# Nanobody mutations against ribonuclease P protein

The target is the ribonuclease P protein component from Gammaproteobacteria: MPRAVSASPRKPFGFPRDHRLLKPDEFRAVFRTGQRVHNRHWMLVVAPGVTGSPARLGLAVSKKCAKRAVDRNRIKRVTRDWFRHAGLQGVDIVVTGKRGVADLSKPELRDSLKRLQRRLGSS

The starting nanobody, numbered sequentially along its chain: QVQLVESGGGLVQAEGSLRLSCLVSGDIEVIFEMGWYRQAPGKQREFVARIYSSGTTNYADSVRGRFTISKDNSKKTLYLQMGSLQPEDTAVYYCRLRSVRVYWGQGTQVTVSS

In silico complex, binder last:
């Protein structure tokens, strides 16, 4: 029978697909053209997007930075929440966790991202 | 907070020169491009010149050869050197910065008398 579960997506709920980088080509383009801003636990790669379009977020949270799935999911959730409130437009941004990022609590992750965000020229 | 502050405008005779400055204040490490736009009375705001982070420049046809855009990264300042000024160059000149957001300055008046 057909895949009946295709009718229950979470995608439009606060983080729609047109606000995401999903394809490898999209990630590669950001890494090729982007400017890097980083601190001890995070790296942001920020590239110009399509003028007038919403900002797009790519999550590069691998087993190399967080071995446990629960840690990767916590990191991804903090990053998505941050992105929804960051007020970005017309940019493509990839967020990568660095060694030790999985050791941080949710408030520590958030505070570290906010400090890094200030260096983008937005508080 | 990021702010753009223009200066260097004023009244100048035709064929004269002016240099506009745009100071970028606040912490900002990601800049894709900066530029100058102008708006004459009764007209729409129009592109004048831009400079990309690479250093590549682009000019409106009406100012090519007379205006030069440049930047000084150590002073966080964008410049527009305007030469051979004519009355039709009279306008409010605006600095624009494209980063993760677009920022505009408040503008500086340039008036060229005949």
């Amino acid at each position: 029978m057909p895949r009946a579960v295709s009718a229950s997506p979470r995608k439009p709920f606060g983080f729609p697909r047109d606000h995401r980088l999903l394809k490898p080509d999209e990630f590669r383009a950001v890494f090729r053209t982007g400017q890097r801003v980083h601190n001890r636990h995070w790296m942001l790669v920020v590239a110009p997007g399509v003028t007038g379009s919403p900002a797009r977020l790519g999550l590069a949270v691998s087993k190399k930075c967080a071995k446990r799935a629960v840690d990767r999911n916590r990191i991804k959730r903090v990053t998505r929440d941050w992105f929804r409130h960051a007020g970005l437009q017309g940019v493509d941004i990839v967020v990568t966790g660095k060694r030790g990022v999985a050791d941080l609590s949710k408030p520590e992750l958030r505070d570290s991202l906010k400090r890094l965000q200030r260096r983008l020229g937005s508080s | 907070q990021v702010q753009l502050v223009e200066s260097g405008g004023g009244l100048v005779q035709a064929e004269g020169s002016l240099r506009l400055s745009c100071l970028v204040s606040g912490d900002i490490e990601v800049i894709f491009e900066m530029g100058w736009y102008r708006q004459a009375p009764g007209k729409q705001r129009e592109f004048v010149a831009r400079i990309y982070s690479s250093g590549t420049t682009n000019y409106a046809d009406s100012v090519r050869g007379r205006f030069t855009i440049s930047k000084d990264n150590s002073k966080k300042t964008l410049y527009l050197q305007m030469g051979s000024l004519q009355p039709e160059d009279t306008a409010v000149y605006y600095c624009r910065l494209r980063s993760v957001r677009v920022y505009w300055g408040q503008g500086t008046q340039v008036t060229v008398s005949s």

Every structure and binding effect here is computed, not measured.

## 1. I28→N + I31→L + V100→I

Should I28→N + I31→L + V100→I be avoided? Yes, predicted binding drops sharply. In the starting design, our current lead, CDR1's I28 rests against target G121, and I31's backbone hydrogen-bonds to target Q35. CDR3's V100 nestles among target L88, V91 and L120, where isoleucine may be too large. The mutant cannot be placed reliably, so its contacts are unknown, and we discard it.

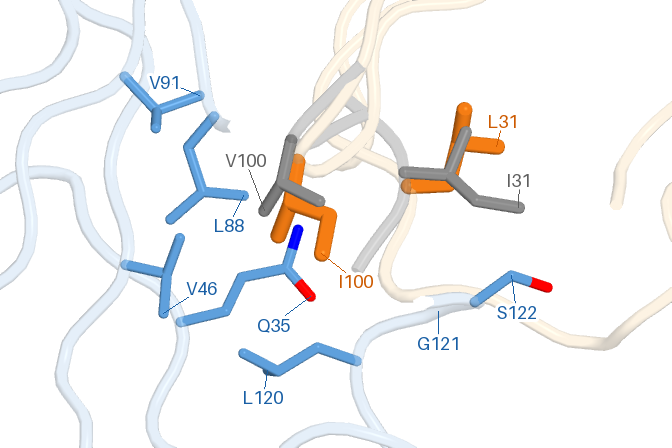
V100→I and I31→L near target Q35, L88 and L120, with old side chains gray, new ones orange and target residues blue. Dashes in these pictures mark polar contacts in a single prediction; a bond that most other predictions lack is treated as absent in the text.

## 2. D27→Q + V30→N + S99→E

If D27→Q + V30→N + S99→E were the only difference from the current lead, would binding remain the same? No, it is predicted to fall steeply. Binder D27 and S99 only graze the target, but V30 lies against target V46 and L120. No dependable pose emerges, though a polar amide plausibly suits that greasy patch poorly.

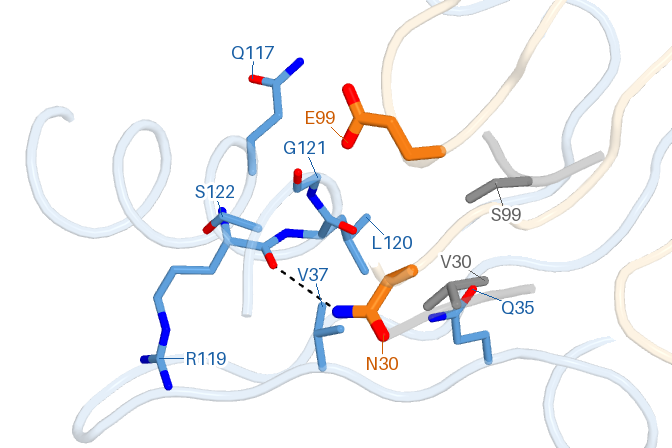
V30→N and S99→E near target V37, L120 and G121.

## 3. I28→P + S53→D + S99→Y

True or false: compared with the current lead, I28→P + S53→D + S99→Y changes binding very little. False; modelled binding deteriorates greatly. CDR2's S53 merely brushes target Q35, as S99 does target V91 and L120. With the new geometry uncertain, we can only suspect that proline distorts CDR1 or tyrosine crowds CDR3.

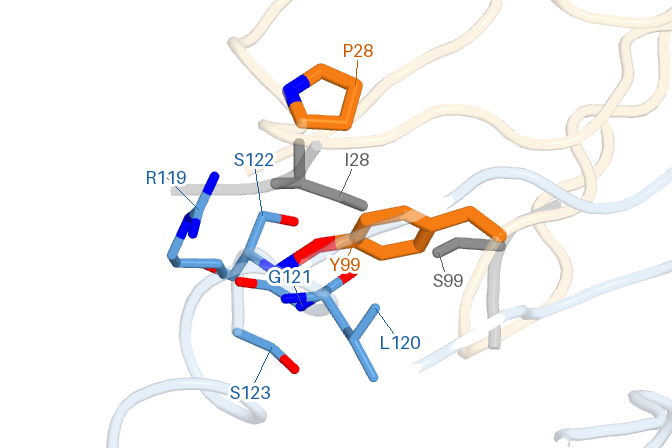
S99→Y and I28→P beside target residues R119 to S123.

## 4. I28→E + F32→L + S99→Y

Is binding worse or better with I28→E + F32→L + S99→Y? Much worse, by prediction. CDR1's F32 lays its ring against target V46, A47, P48 and V91. Leucine is hydrophobic too, but may cover that surface less well. Without a trustworthy pose, the other mutations remain suspects.

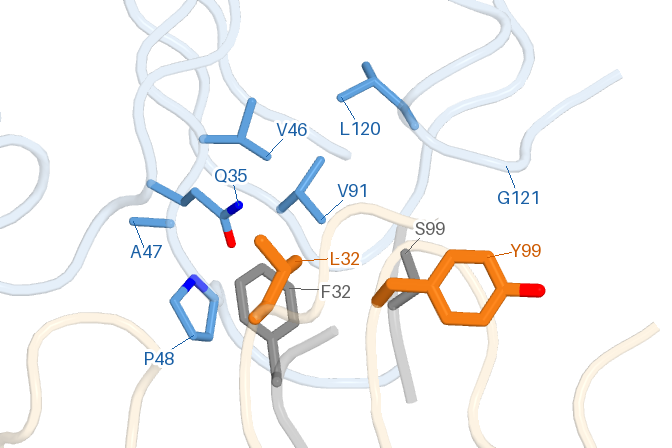
F32→L and S99→Y with target V46, P48 and L120.

## 5. V30→I + F32→H + R98→K

Should we avoid V30→I + F32→H + R98→K? Yes, computed binding plunges. CDR3's R98 hydrogen-bonds to target T51 and the backbone of target G49 and G90. Lysine keeps the charge but offers a narrower set of hydrogen bonds, while histidine makes binder position 32 more polar. Either could matter; the new contacts are unresolved.

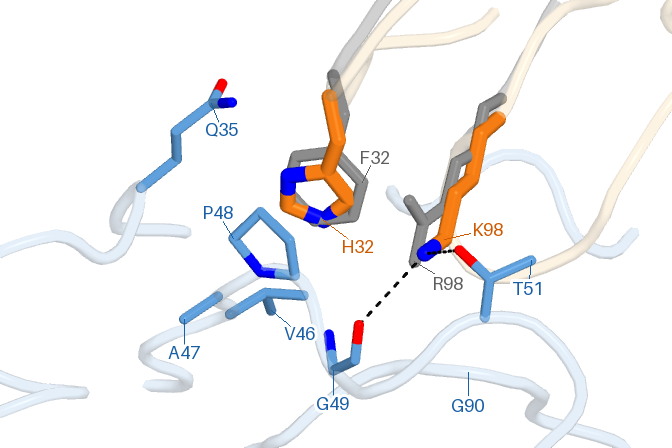
F32→H and R98→K near target P48, G49, T51 and G90.

## 6. E29→S + I31→G + V100→L

If only E29→S + I31→G + V100→L set a mutant apart, would binding hold steady? No, a large decrease is expected. Serine cannot reproduce E29's salt bridge to target R119, glycine may loosen CDR1, and leucine adds bulk where V100's backbone bonds to that of target Q89. No convincing complex is available to separate these possibilities.

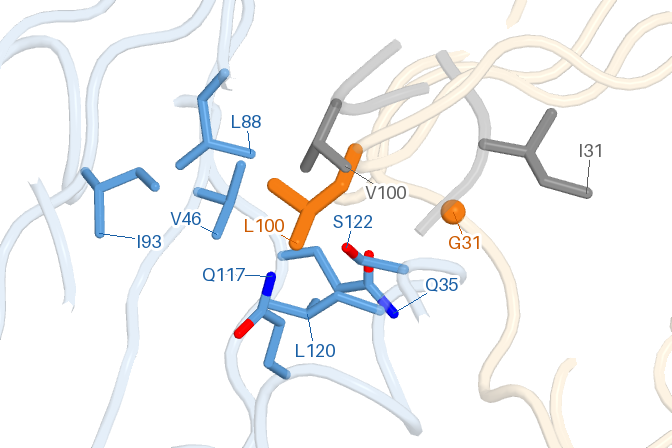
V100→L and I31→G with target Q35, L88 and L120.

## 7. V30→I + F32→H + V102→I

True or false: V30→I + F32→H + V102→I hardly affects binding. False; predicted binding is far weaker. Binder V102 has no lasting target contact, so suspicion falls on the CDR1 pair, whose original side chains both meet target V46. The mutant's placement is too uncertain to confirm this.

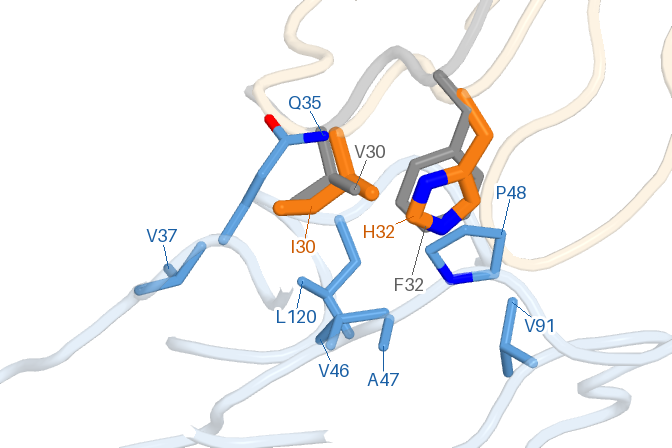
F32→H and V30→I beside target V46, P48 and L120.

## 8. V30→N + F32→W + S99→I

Does V30→N + F32→W + S99→I make binding worse or better? Far worse, as modelled. Tryptophan keeps binder position 32 aromatic but may be oversized for the surface around target P48, and asparagine again replaces a hydrophobic contact with target L120. Lacking a clear pose, we cannot apportion blame.

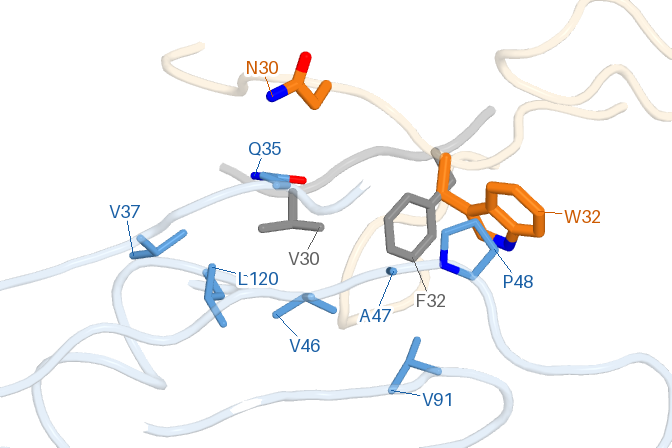
F32→W and V30→N near target V46, P48 and V91.

## 9. D27→A + V30→Y + F32→I

Is D27→A + V30→Y + F32→I one to avoid? Yes, expected binding drops heavily. D27 only skims target R118 and G121. The new arrangement is undetermined, but moving the ring from binder position 32 to 30 probably spoils the fit around target V46.

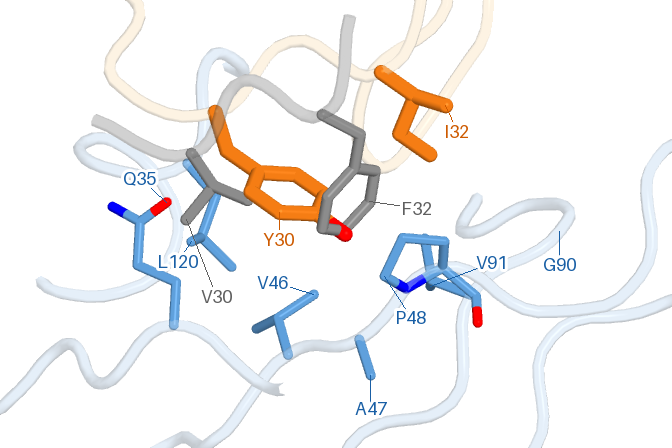
V30→Y and F32→I with target V46, V91 and L120.

## 10. E29→Q + R98→N + Y103→K

With E29→Q + R98→N + Y103→K as the only difference, would binding stay the same? No, it is predicted to decrease, though less severely than in the preceding mutants. The charge pairing with target R119 goes, as do the side chains that hydrogen-bond to target G49, T51, G90 and G121. Sparing the central hydrophobic residues may soften the loss, although this pose is also doubtful.

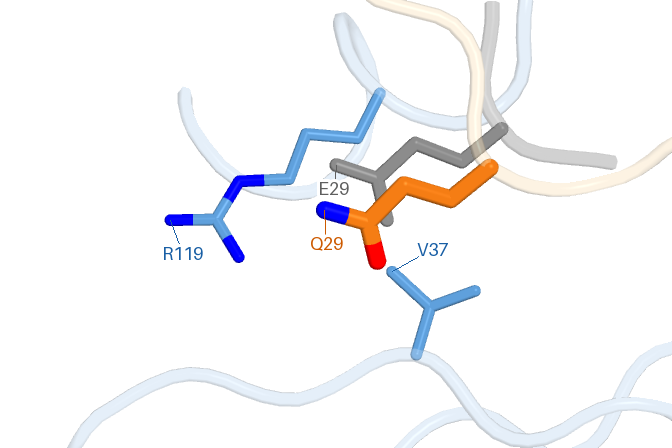
E29→Q beside target V37 and R119.

## 11. V30→F + F32→L + S53→D

True or false: V30→F + F32→L + S53→D leaves binding much as it is. False; computed binding deteriorates badly. Both binder positions facing target V46 stay hydrophobic, yet no credible pose results. Shape may matter as much as greasiness, though the added CDR2 charge could contribute.

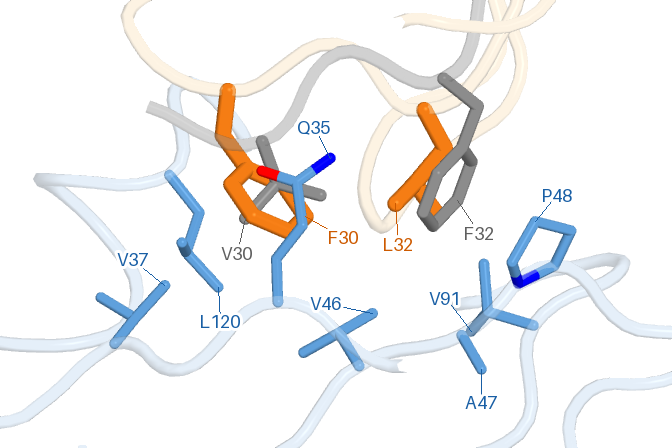
F32→L and V30→F near target V37, V46 and P48.

## 12. I28→Y + F32→G + V100→Y

Is binding worse or better with I28→Y + F32→G + V100→Y? The prediction is much worse. Glycine removes the ring that covers target P48, while tyrosines replace smaller side chains beside target G121 and L88. A gap combined with crowding is plausible, but there is no reliable structure to check.

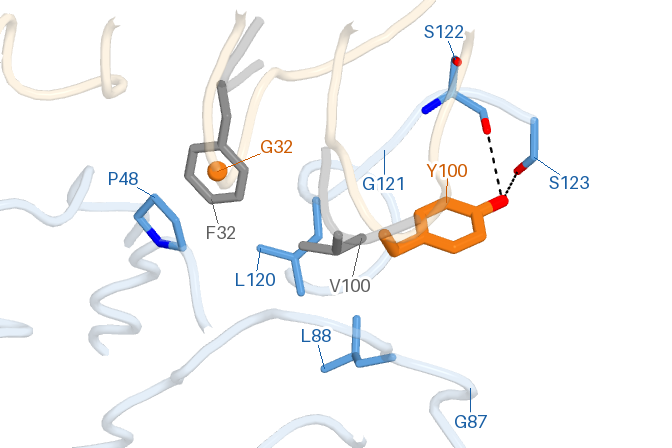
V100→Y and F32→G with target P48, L88 and L120.

## 13. D27→K + V30→T + R101→N

Should D27→K + V30→T + R101→N be avoided? Yes, modelled binding falls a long way. Like D27, binder R101 is peripheral, just reaching target G87 and S122. Threonine nearly matches valine's shape, so its hydroxyl may be unwelcome against target V46 and L120. With the pose unsettled, the charge changes cannot be excluded.

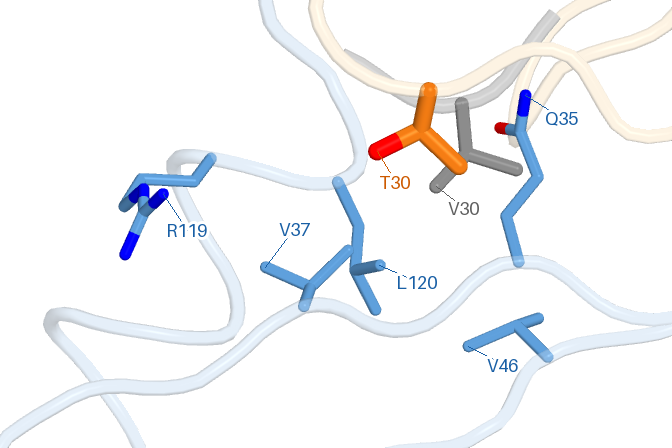
V30→T beside target V37, V46 and L120.

## 14. E29→Y + F32→I + S99→F

If E29→Y + F32→I + S99→F were the sole change, would binding be unaffected? No, a steep decline is predicted. The binder gives up its salt bridge to target R119 and its ring against target P48, while phenylalanine may be too bulky near target L120. What contacts replace them is unclear.

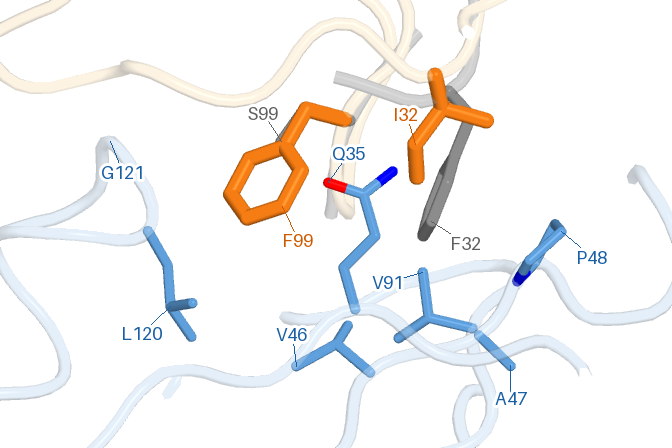
F32→I and S99→F, overlaid on the current lead's pose, near target V46, P48 and L120.

## 15. E29→Q + F32→W + V100→R

True or false: E29→Q + F32→W + V100→R makes little difference. False; predicted binding weakens drastically. Arginine would bring a long, charged side chain to where V100 meets target L88, V91 and L120. That looks costly, as might the larger ring at binder position 32, but no firm pose shows either effect.

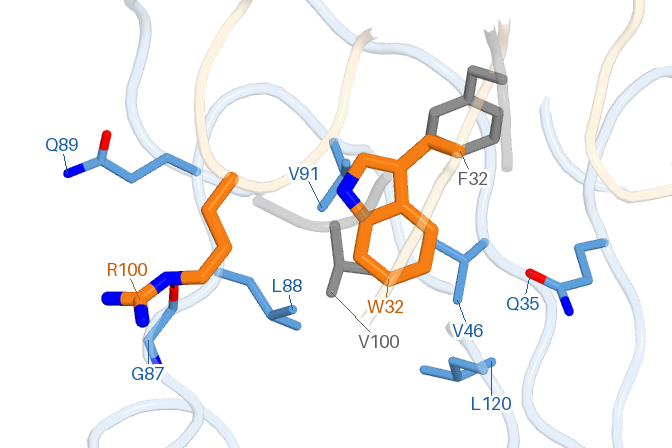
F32→W and V100→R with target V46, L88 and V91.

## 16. F32→H + R101→S + Y103→Q

Does binding get worse or better with F32→H + R101→S + Y103→Q? Far worse, by computation. Histidine again replaces the binder's nonpolar F32, and glutamine may miss Y103's hydrogen bond to the backbone of target G121. The mutant's orientation is ambiguous, and the starting design is still the current lead.

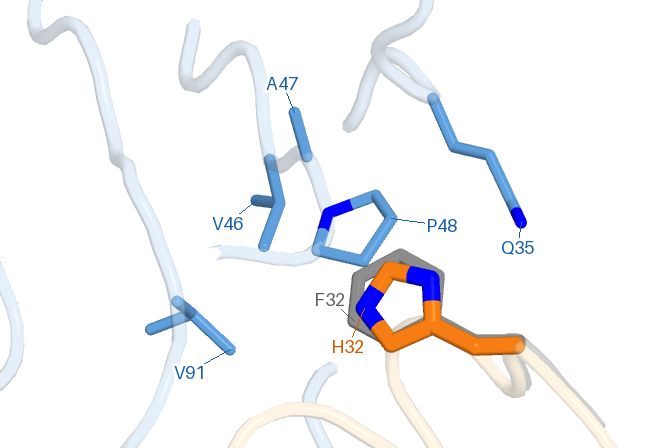
F32→H, overlaid on the current lead's pose, near target V46, A47 and P48.

## 17. E29→V + I31→G + V100→L

Should we avoid E29→V + I31→G + V100→L? Yes, expected binding drops sharply. This repeats mutant 6 except at binder position 29, and again yields no dependable complex. The shared mutations are natural suspects: a floppier backbone near target Q35 and extra bulk near target L88.

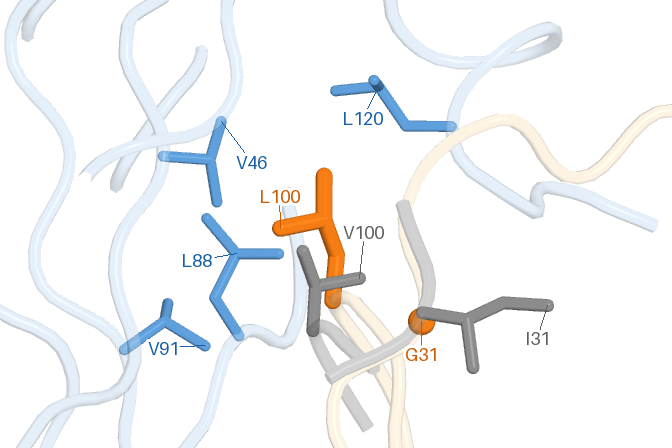
V100→L and I31→G with target V46, L88, V91 and L120.

## 18. I31→V + S99→T + Y103→W

If I31→V + S99→T + Y103→W were the only difference, would binding remain the same? No, it is predicted to increase. V31 preserves the backbone hydrogen bond to target Q35. Where S99 made only glancing contact, T99 sits against target G121 and hydrogen-bonds to its backbone. W103 retains tyrosine's bond to that backbone and spreads its broader ring over target G121, S122 and S123.

Elsewhere, framework residue V2 gains a backbone-to-backbone bond with target S123, and binder R101 settles against target S122. A closer fit to the target's C-terminal tail probably explains the gain, though no single mutation can claim it. All three carry forward in the new current lead.

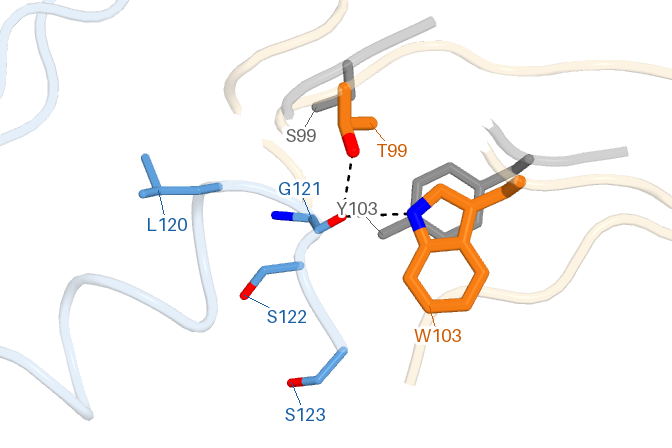
Y103→W and S99→T beside target L120, G121, S122 and S123.

## 19. E29→S + R98→Y + V100→A

True or false: compared with the current lead, E29→S + R98→Y + V100→A changes binding very little. False; predicted binding improves greatly. Y98 keeps arginine's hydrogen bonds to the backbone of target G49 and G90 while adding packing against target P48 and T51. A100 gives up valine's contacts with target L88, V91 and S122, but still touches target L120 and now bonds to its backbone as well as to that of target Q89. Perhaps the smaller side chain lets the main chains approach.

S29 loses the salt bridge and packing with target R119 but retains the backbone bond. Binder V102 now meets target T51, while F32 parts from target V91. The gains apparently outweigh the losses, although individual contributions are unknown. These mutations are kept too.

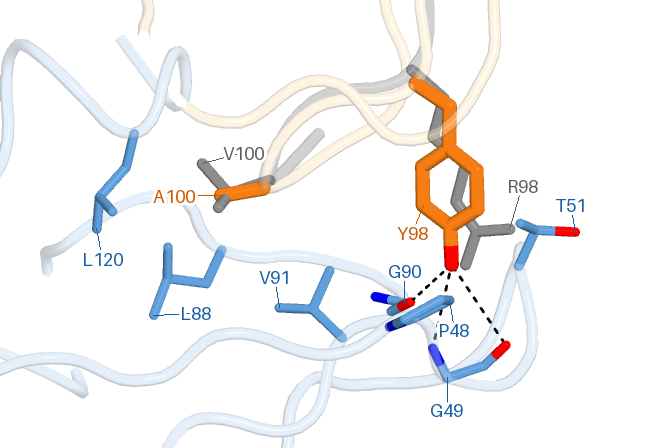
V100→A and R98→Y with target P48, T51, G90 and L120.

## What does this target want?

The best design overall carries E29→S + I31→V + R98→Y + S99→T + V100→A + Y103→W. Its interface is confidently modelled, and its predicted binding is far better than the starting design's.

Final sequence: QVQLVESGGGLVQAEGSLRLSCLVSGDISVVFEMGWYRQAPGKQREFVARIYSSGTTNYADSVRGRFTISKDNSKKTLYLQMGSLQPEDTAVYYCRLYTARVWWGQGTQVTVSS

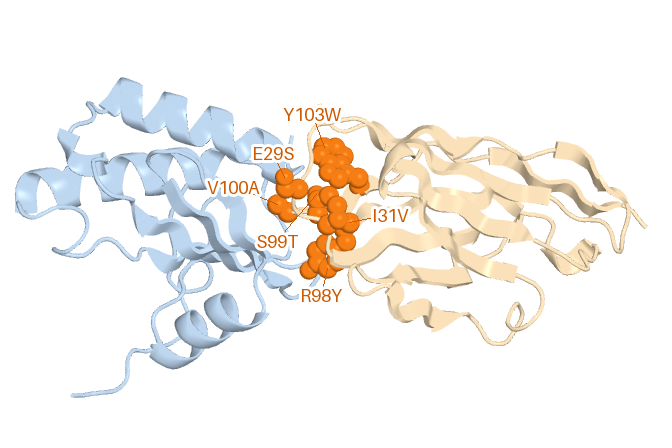
The final complex, with the target pale blue, the binder pale orange and the mutated side chains as orange spheres.

In CDR1, the predictions favor keeping V30 and F32 against the hydrophobic surface formed by target V46, A47, P48 and L120. Every mutant altering either fares far worse, though always with other mutations present. Binder positions 29 and 31 hydrogen-bond through their backbones, with serine and valine serving well, and the salt bridge to target R119 is dispensable in the final combination.

In CDR3, they favor small residues flanked by aromatics that can donate hydrogen bonds: Y98 against target P48 and T51, compact T99 and A100 close to the target's backbone, and W103 across its tail. They argue against polar or reshaped side chains at binder positions 30 and 32, glycine at 31, and bulky or charged residues at 99 and 100. Each of these preferences is inferred from mutations made in combination.